Designing a nanobody against a Streptomyces acyl carrier protein

A tyrosine near the end of a helix marks this site on an acyl carrier protein from an unclassified Streptomyces. Around it lie hydrophobic side chains, two glutamates and a loop aspartate. The binder is a nanobody, and all structures and binding changes described here are computer predictions, not observations.

Target sequence: MTDAKEQGVLEVLAELAAAATDGEVKPAELLSRPEVPLQALGVGSLGKLRLVDAVEAYFDVLLDLDGEDDVLESLATVAAYLDGRAGGAR

Starting nanobody: EVQLVESGGGLVQTGDSLRLSCAASGSSARLGVMAWFRQAPGKQRELVARVNRFGNTKYADFAKVRFTISRDTAKQTVYLQMSSLRPEDTAVYYCAVKALFGEYWGQGTQVTVSS

Predicted structure:
């Protein structure tokens, strides 16, 4: 069940989210609390928009931001969304 | 810093197959997309195929039938299997990767397909 892809995904997302705040939030802080809302950790609306762009470019995916769930609520939420699309490849 | 080592190019005849490999190294690299591009003399560099870290692939129209991209994530290596090669496939083939913060390119490997 646990695989290295999921671990590496959260680490990548933490780096991308931190960069989206121009370094105001550190990757370690984000990575240690993946289920805490990103906004509570300092990733506001502008940071979330930048994070969308970064995630779509790095993973070569399109995020569905019009769905019922907030894909960008937390790092864990983004990671679960990406895992669902990766799992769908089988 | 990511370093890319390409191999597998060469001179072949029409109808032959060839497998290109590109190994990425650089201890801190987290690679998202790995891709092959090609550039024929006097032409613009063009995408051949790309693959993300989940294995999802996208191909240029000319490549969909005859070429297959794949990657080995554990080895950080991307491959391009080319079959039914034609003279118009003659080009320098470039490996490219998107790392966490930056894009990196290999030096290119020549593929020459004779009639």
């Amino acid at each position: 069940m646990t695989d290295a892809k999921e671990q590496g995904v959260l680490e990548v997302l933490a780096e991308l989210a931190a960069a989206a705040t121009d370094g105001e939030v550190k990757p370690a802080e984000l990575l240690s609390r993946p289920e805490v809302p990103l906004q509570a950790l300092g990733v506001g609306s502008l940071g979330k928009l930048r994070l969308v762009d970064a995630v779509e470019a790095y993973f070569d995916v399109l995020l569905d931001l019009d769905g019922e769930d907030d894909v960008l609520e937390s790092l864990a939420t983004v990671a679960a969304y990406l895992d669902g699309r990766a799992g769908g490849a089988r | 810093e990511v370093q890319l080592v390409e191999s597998g190019g060469g001179l072949v005849q029409t109808g032959d197959s060839l497998r290109l490999s590109c190994a990425a190294s650089g201890s801190s690299a987290r690679l998202g997309v790995m891709a092959w591009f090609r550039q024929a003399p006097g032409k613009q560099r063009e995408l051949v195929a790309r693959v993300n870290r989940f294995g999802n692939t996208k191909y240029a129209d000319f490549a969909k039938v005859r070429f297959t991209i794949s990657r080995d994530t554990a080895k950080q290596t991307v491959y391009l299997q080319m079959s039914s090669l034609r003279p118009e496939d003659t080009a320098v083939y470039y490996c490219a990767v998107k790392a966490l913060f930056g894009e990196y390119w290999g030096q290119g490997t020549q593929v020459t397909v004779s009639s």

Residues are numbered sequentially along each chain, not by an antibody scheme. The tyrosine is target Tyr58, which the nanobody approaches with all three binding loops, CDR1 to CDR3. Every replacement is in the nanobody, and each variant is built on and compared with the working design, the best so far.

1. What does leucine in place of Gly32 do in CDR1? Result: a large predicted loss. The glycine only grazes target Tyr58, and the variant has no reliable pose. A side chain here may crowd the interface or restrict a backbone shape that glycine allows. Gly32 stays.

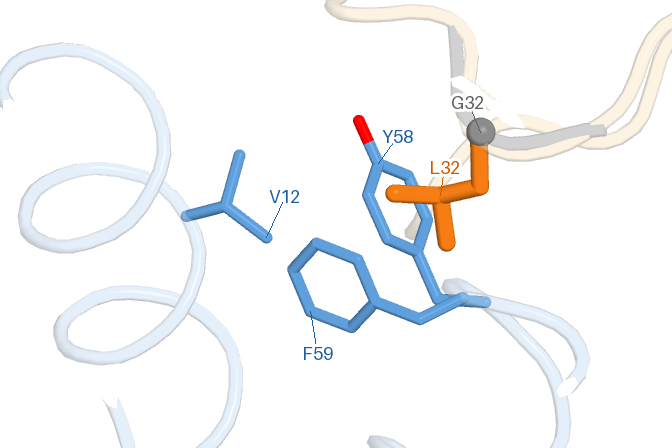
Leucine in place of Gly32, overlaid on the earlier pose near target Val12, Tyr58 and Phe59, with the old residue gray, the new orange and the target's residues blue. Each close-up shows one of several predicted models, with close polar atoms joined by dashes; the text follows the consensus of the predictions, so the two can differ.

2. How does histidine in place of Arg50 fare in CDR2? Result: predicted binding is sharply reduced. The arginine lies against target Asp60 and forms a salt bridge with it, whereas the variant cannot be placed confidently. Histidine, shorter and mostly neutral, is probably a poor partner for that carboxylate. Arg50 is kept.

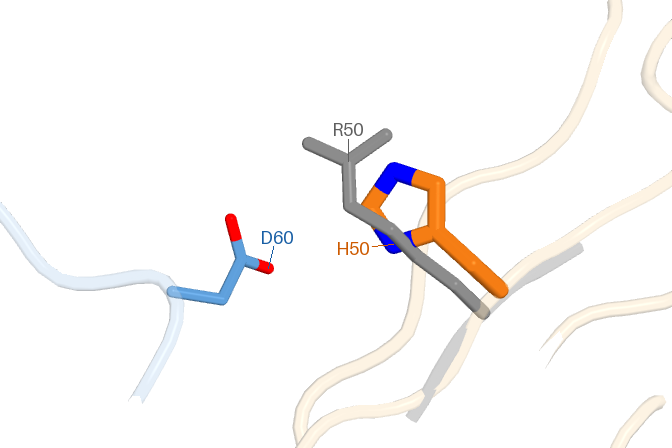
Histidine in place of Arg50, beside target Asp60.

3. What follows from leucine in place of Arg30 in CDR1, with threonine in place of Asn52 in CDR2? Result: the variant ranks far lower and is dropped. Arg30 forms a salt bridge with target Glu11 and a backbone hydrogen bond to target Tyr58, while Asn52 bonds to the backbone of target Phe59. No dependable pose emerges. Leucine lacks the charge and threonine has less reach, so either could be responsible.

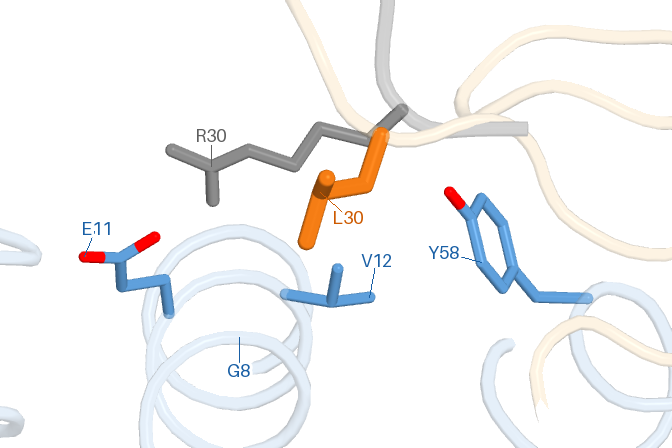
Leucine in place of Arg30, near target Glu11, Val12 and Tyr58.

4. What about lysine in place of Arg53 in CDR2, with valine in place of Leu100 in CDR3? Result: the pair is predicted to impair binding and is set aside. Arg53 hydrogen-bonds to target Tyr58 and rests on Phe59; Leu100 covers target Glu15, Leu16 and Tyr58. The new pose is uncertain, but lysine lacks arginine's flat tip and valine is shorter than leucine, so packing may suffer at both positions.

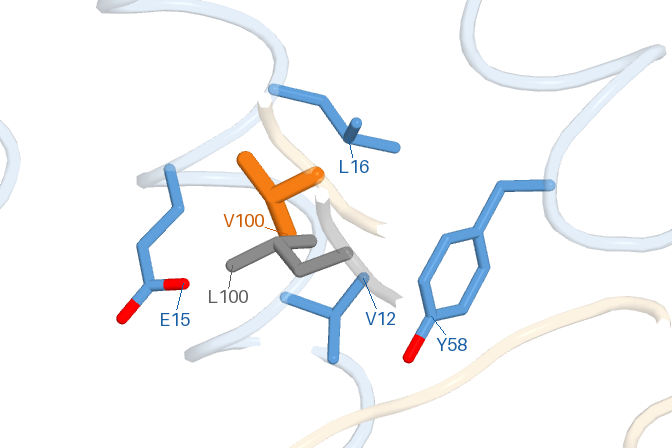
Valine in place of Leu100, near target Val12, Glu15, Leu16 and Tyr58.

5. How do lysine in place of Leu31 and arginine in place of Leu100 affect binding? Result: a large predicted loss, so both leucines remain. Leu31 only brushes target Tyr58, while Leu100 sits on a largely hydrophobic patch. The variant has no trustworthy pose. Despite the target's nearby glutamates, these positions may be poor places for a charge.

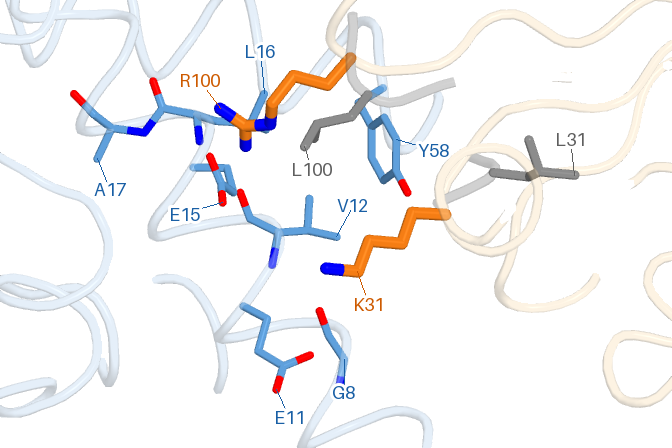
Arginine in place of Leu100 and lysine in place of Leu31, overlaid on the earlier pose near target Glu11, Glu15, Leu16 and Tyr58.

6. What comes of tyrosine in place of Arg53, with arginine in place of Lys98 in CDR3? Result: predicted binding is improved, and this becomes the working design. Tyr53 gives up the arginine's hydrogen bond but packs against target Val9, Tyr58 and Phe59, a surface suited to a ring. Arg98 rests on target Ala57 and Tyr58, which lysine scarcely reached. Nanobody Val33 also gains a backbone hydrogen bond with target Tyr58, and nanobody Phe54 reaches target Met1. Either replacement or both may supply the gain.

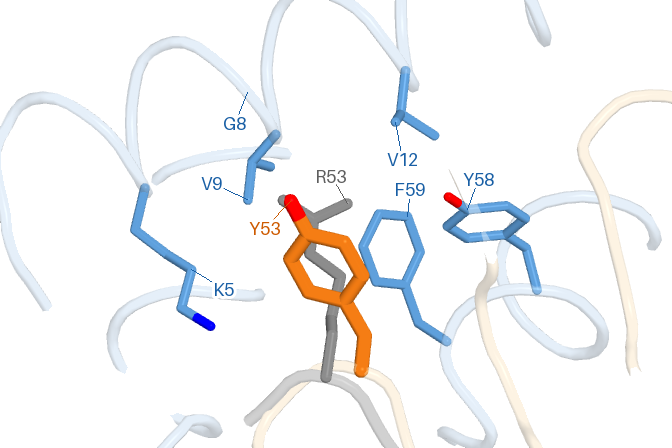
Tyrosine in place of Arg53, near target Val9, Tyr58 and Phe59.

7. What happens with tryptophan in place of the nanobody's Lys58, in CDR2, and isoleucine in place of Arg98? Result: the variant ranks much lower and is discarded. Lys58, initially paired with target Asp60, has no steady contact by now, while Arg98 lies on target Ala57 and Tyr58. With no reliable pose, isoleucine's short reach and tryptophan's bulk are only possible causes.

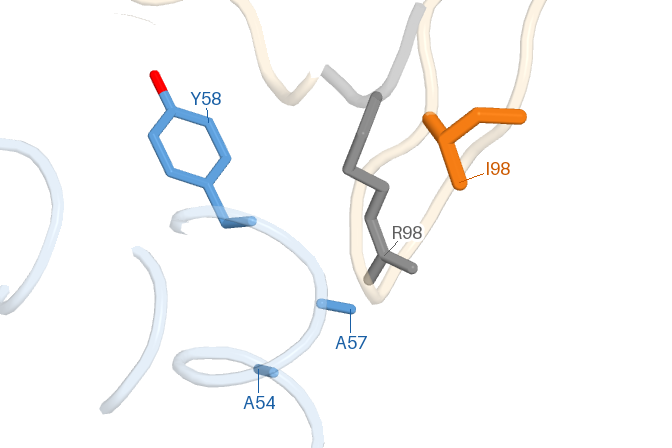
Isoleucine in place of Arg98, overlaid on the earlier pose near target Ala54, Ala57 and Tyr58.

8. How does phenylalanine in place of Asn56 in CDR2 fare alongside serine in place of Leu100? Result: predicted binding is reduced, and neither is kept. Asn56 skims the target's C-terminal end, and phenylalanine finds no steady partner. Serine hydrogen-bonds to target Glu15 but gives up leucine's packing on Val12, Glu15, Leu16 and Tyr58, probably a poor exchange. Nanobody Phe54 also loses target Met1.

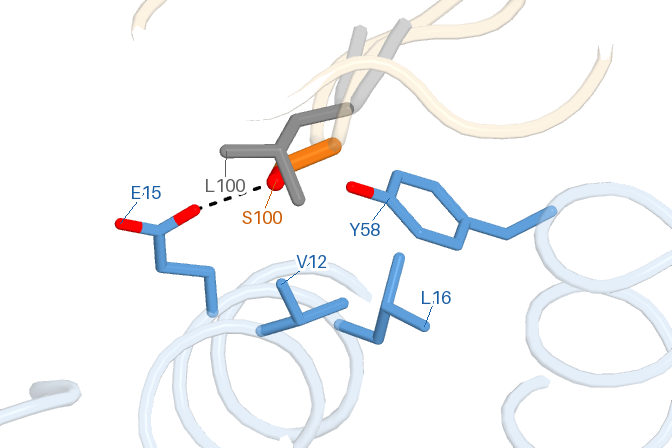
Serine in place of Leu100, near target Val12, Glu15, Leu16 and Tyr58.

9. What is the effect of lysine in place of Arg98, with serine in place of Ala99 in CDR3? Result: a predicted loss, leaving the working design as it is. Lysine again only grazes target Ala57 and Tyr58, and serine, like alanine, hardly meets that tyrosine. Nanobody Leu100 loses target Val12, and Phe54 loses target Met1. This suggests that arginine's broad tip helps, though the serine may share the blame.

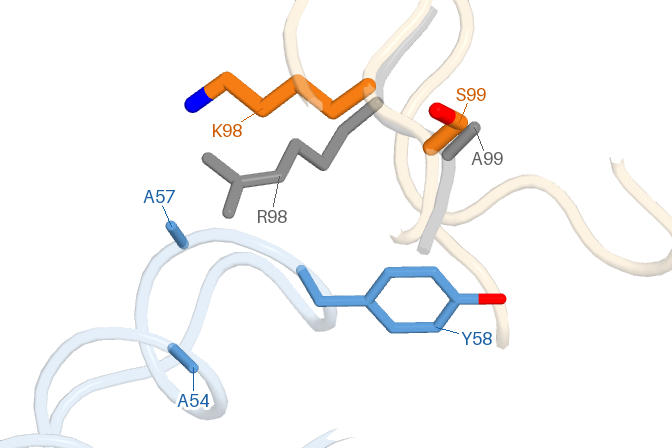
Lysine in place of Arg98 and serine in place of Ala99, near target Ala57 and Tyr58.

10. What do leucine in place of Ala29 and isoleucine in place of Leu31 do in CDR1? Result: the variant ranks higher and becomes the working design. Position 29 has no steady contact before or after. Ile31 makes a backbone hydrogen bond to target Tyr58, which Leu31 only brushed, while nanobody Arg30 and Val33 lose theirs. The loop may settle differently, but the contacts do not clearly explain the gain.

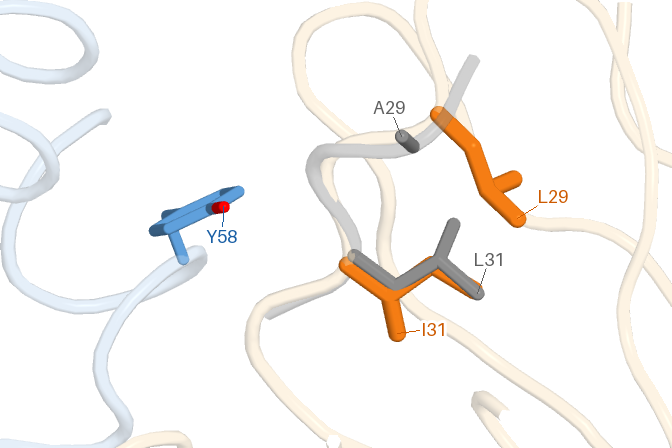
Isoleucine in place of Leu31 and leucine in place of Ala29, with target Tyr58.

11. What about histidine in place of Arg30, with proline in place of Leu100? Result: the pair is predicted to impair binding severely and is dropped. Histidine touches target Val12 and bonds through its backbone to Tyr58, but the salt bridge to Glu11 is gone. Proline keeps target Glu15 and Tyr58 while losing Val12 and Leu16. Nanobody Val33 regains its backbone bond, apparently too little to offset the lost charge pairing and packing.

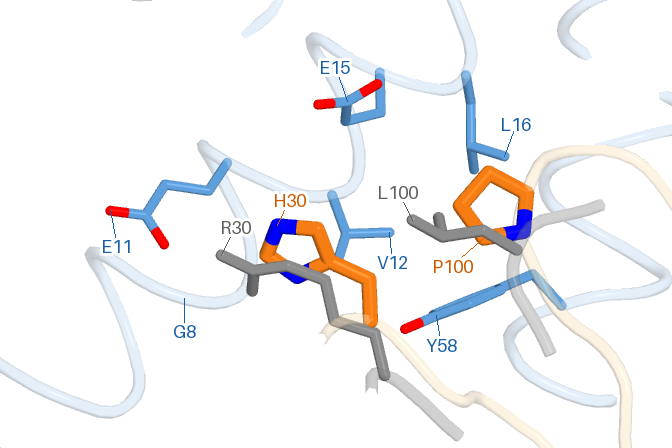
Proline in place of Leu100 and histidine in place of Arg30, near target Glu11, Val12, Leu16 and Tyr58.

12. How does phenylalanine in place of Asn52 fare? Result: predicted binding is greatly reduced, so Asn52 stays. The ring still touches target Asp60 but cannot make asparagine's hydrogen bond to the backbone of target Phe59. Nanobody Val33 and Arg50 both lose Asp60, although nanobody Lys58 forms a salt bridge with it. The bulky ring seems to disrupt a close polar arrangement.

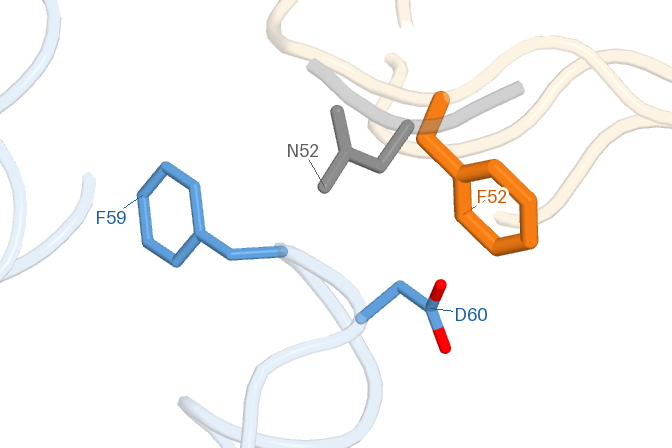
Phenylalanine in place of Asn52, beside target Phe59 and Asp60.

13. What follows from aspartate in place of the nanobody's Lys58, with proline in place of Leu100? Result: a large predicted loss, and neither is carried forward. Neither lysine nor aspartate has a steady contact, and proline retains only target Tyr58. In CDR1, Leu29 reaches target Glu15, and Arg30 trades its salt bridge with target Glu11 for a backbone bond to target Tyr58. Reduced packing is a likely cause, and added negative charge may not suit this acidic site.

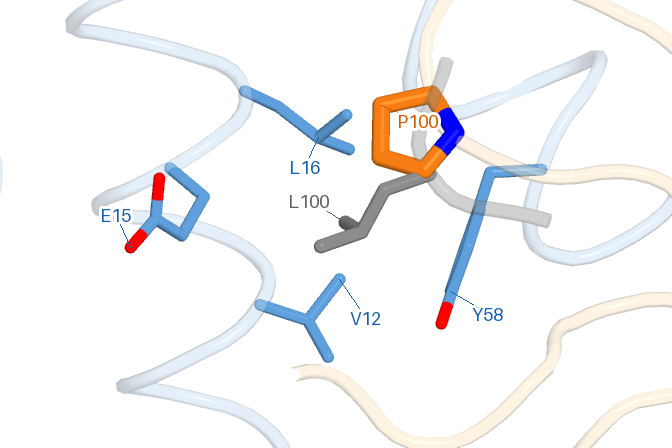
Proline in place of Leu100, near target Val12, Glu15, Leu16 and Tyr58.

14. What comes of glycine in place of Tyr53, with phenylalanine in place of Leu100? Result: the variant ranks far lower and is set aside. No dependable pose is found. Glycine removes the ring lying on target Val9, Tyr58 and Phe59, while phenylalanine may fit poorly in leucine's space beside target Val12 and Leu16. Their effects cannot be separated.

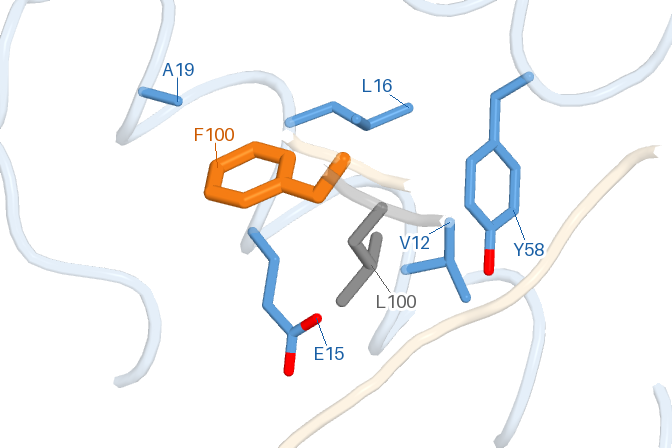
Phenylalanine in place of Leu100, near target Val12, Leu16, Ala19 and Tyr58.

15. What does tryptophan in place of Val33 do in CDR1? Result: a predicted gain, making this the working design. Valine only packs against target Asp60. Tryptophan keeps that contact, hydrogen-bonds to the backbone of target Ala57, probably through its ring NH, and pairs backbone to backbone with target Tyr58. Nanobody Asn52 now bonds to the backbone of target Asp60, and Phe54 reaches target Val61. The indole seems to suit this helix end by offering both surface and a hydrogen-bond donor.

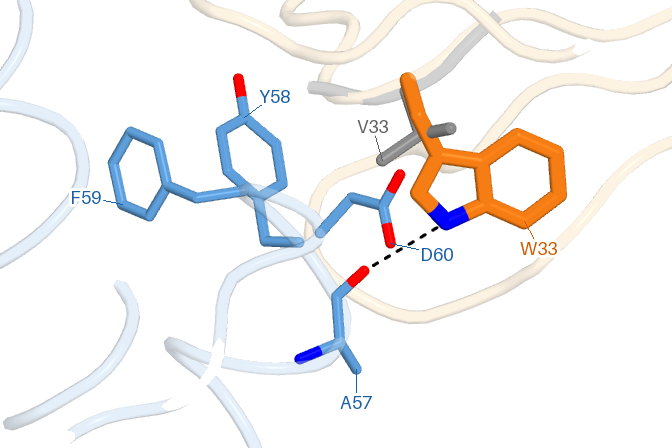
Tryptophan in place of Val33, near target Ala57, Tyr58, Phe59 and Asp60.

16. How do serine in place of Asn56 and aspartate in place of Glu103, in CDR3, affect binding? Result: predicted binding is essentially unchanged, and the working design stands. Asn56 just skims target Ala89, and serine has no steady contact. Nor does either acid at position 103, so these conservative replacements probably have little to disturb.

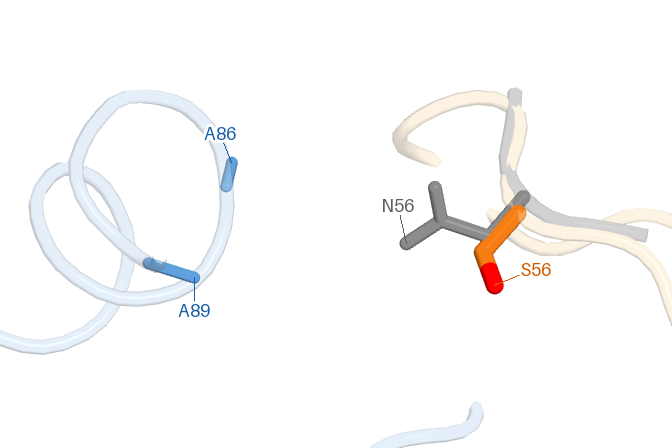
Serine in place of Asn56, near target Ala86 and Ala89.

17. What happens with leucine in place of Ile31 and isoleucine in place of Phe101, in CDR3? Result: the variant ranks lower and is not kept. Leu31 preserves the backbone hydrogen bond to target Tyr58. Phe101 lies on target Leu16 and Ala19, whereas the smaller isoleucine makes no steady contact. That lost packing is the likelier cause, though it is not tested alone.

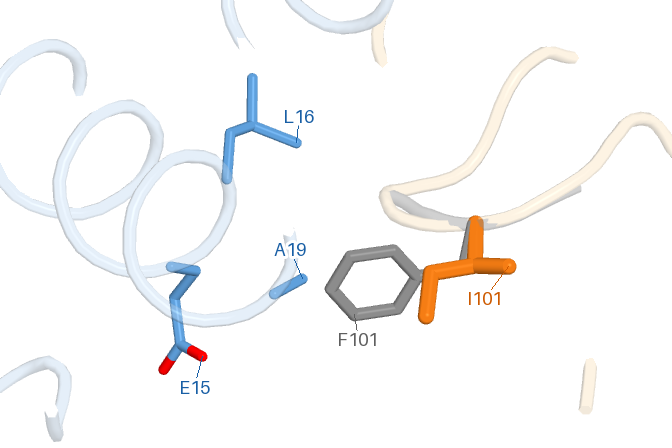
Isoleucine in place of Phe101, near target Glu15, Leu16 and Ala19.

The best design overall is variant 15, carrying Leu29, Ile31, Trp33, Tyr53 and Arg98. It ranks far higher than the starting nanobody, and its predicted interface is moderately confident.

Final nanobody: EVQLVESGGGLVQTGDSLRLSCAASGSSLRIGWMAWFRQAPGKQRELVARVNYFGNTKYADFAKVRFTISRDTAKQTVYLQMSSLRPEDTAVYYCAVRALFGEYWGQGTQVTVSS

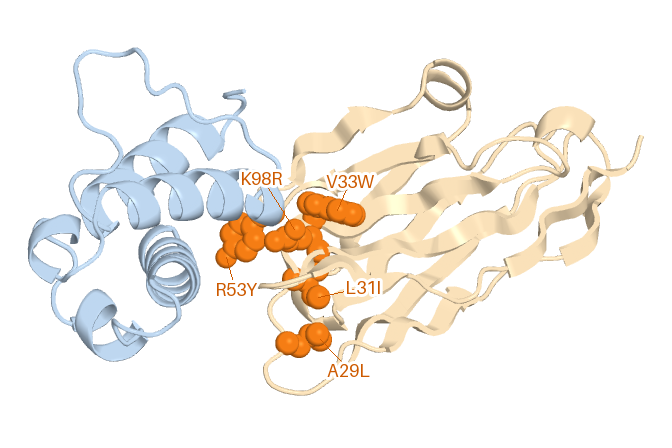
The final complex, with the target pale blue, the nanobody pale orange and the side chains that differ from the start as orange spheres.

What does this target want from a binder? The predictions favor surrounding target Tyr58, with backbone hydrogen bonds from nanobody positions 31 and 33 and packing from Tyr53, Arg98 and Leu100. Tryptophan at 33, which also bonds to the backbone of target Ala57, is the only gain traced to a single replacement.

On either side, they favor hydrophobic cover. Aromatic rings at nanobody positions 53 and 54 together span target Val9, Phe59, Val61, Leu82 and Ala86, while leucine at 100 and phenylalanine at 101 cover target Val12, Glu15, Leu16 and Ala19. For the polar contacts, they favor arginine at 30 for target Glu11, and arginine at 50 with asparagine at 52 for target Asp60.

The predictions argue against bulk at nanobody positions 32 and 52, and against giving up either salt-bridging arginine. Leu100 also looks best left alone: every variant replacing it ranks lower, although each carries a second replacement.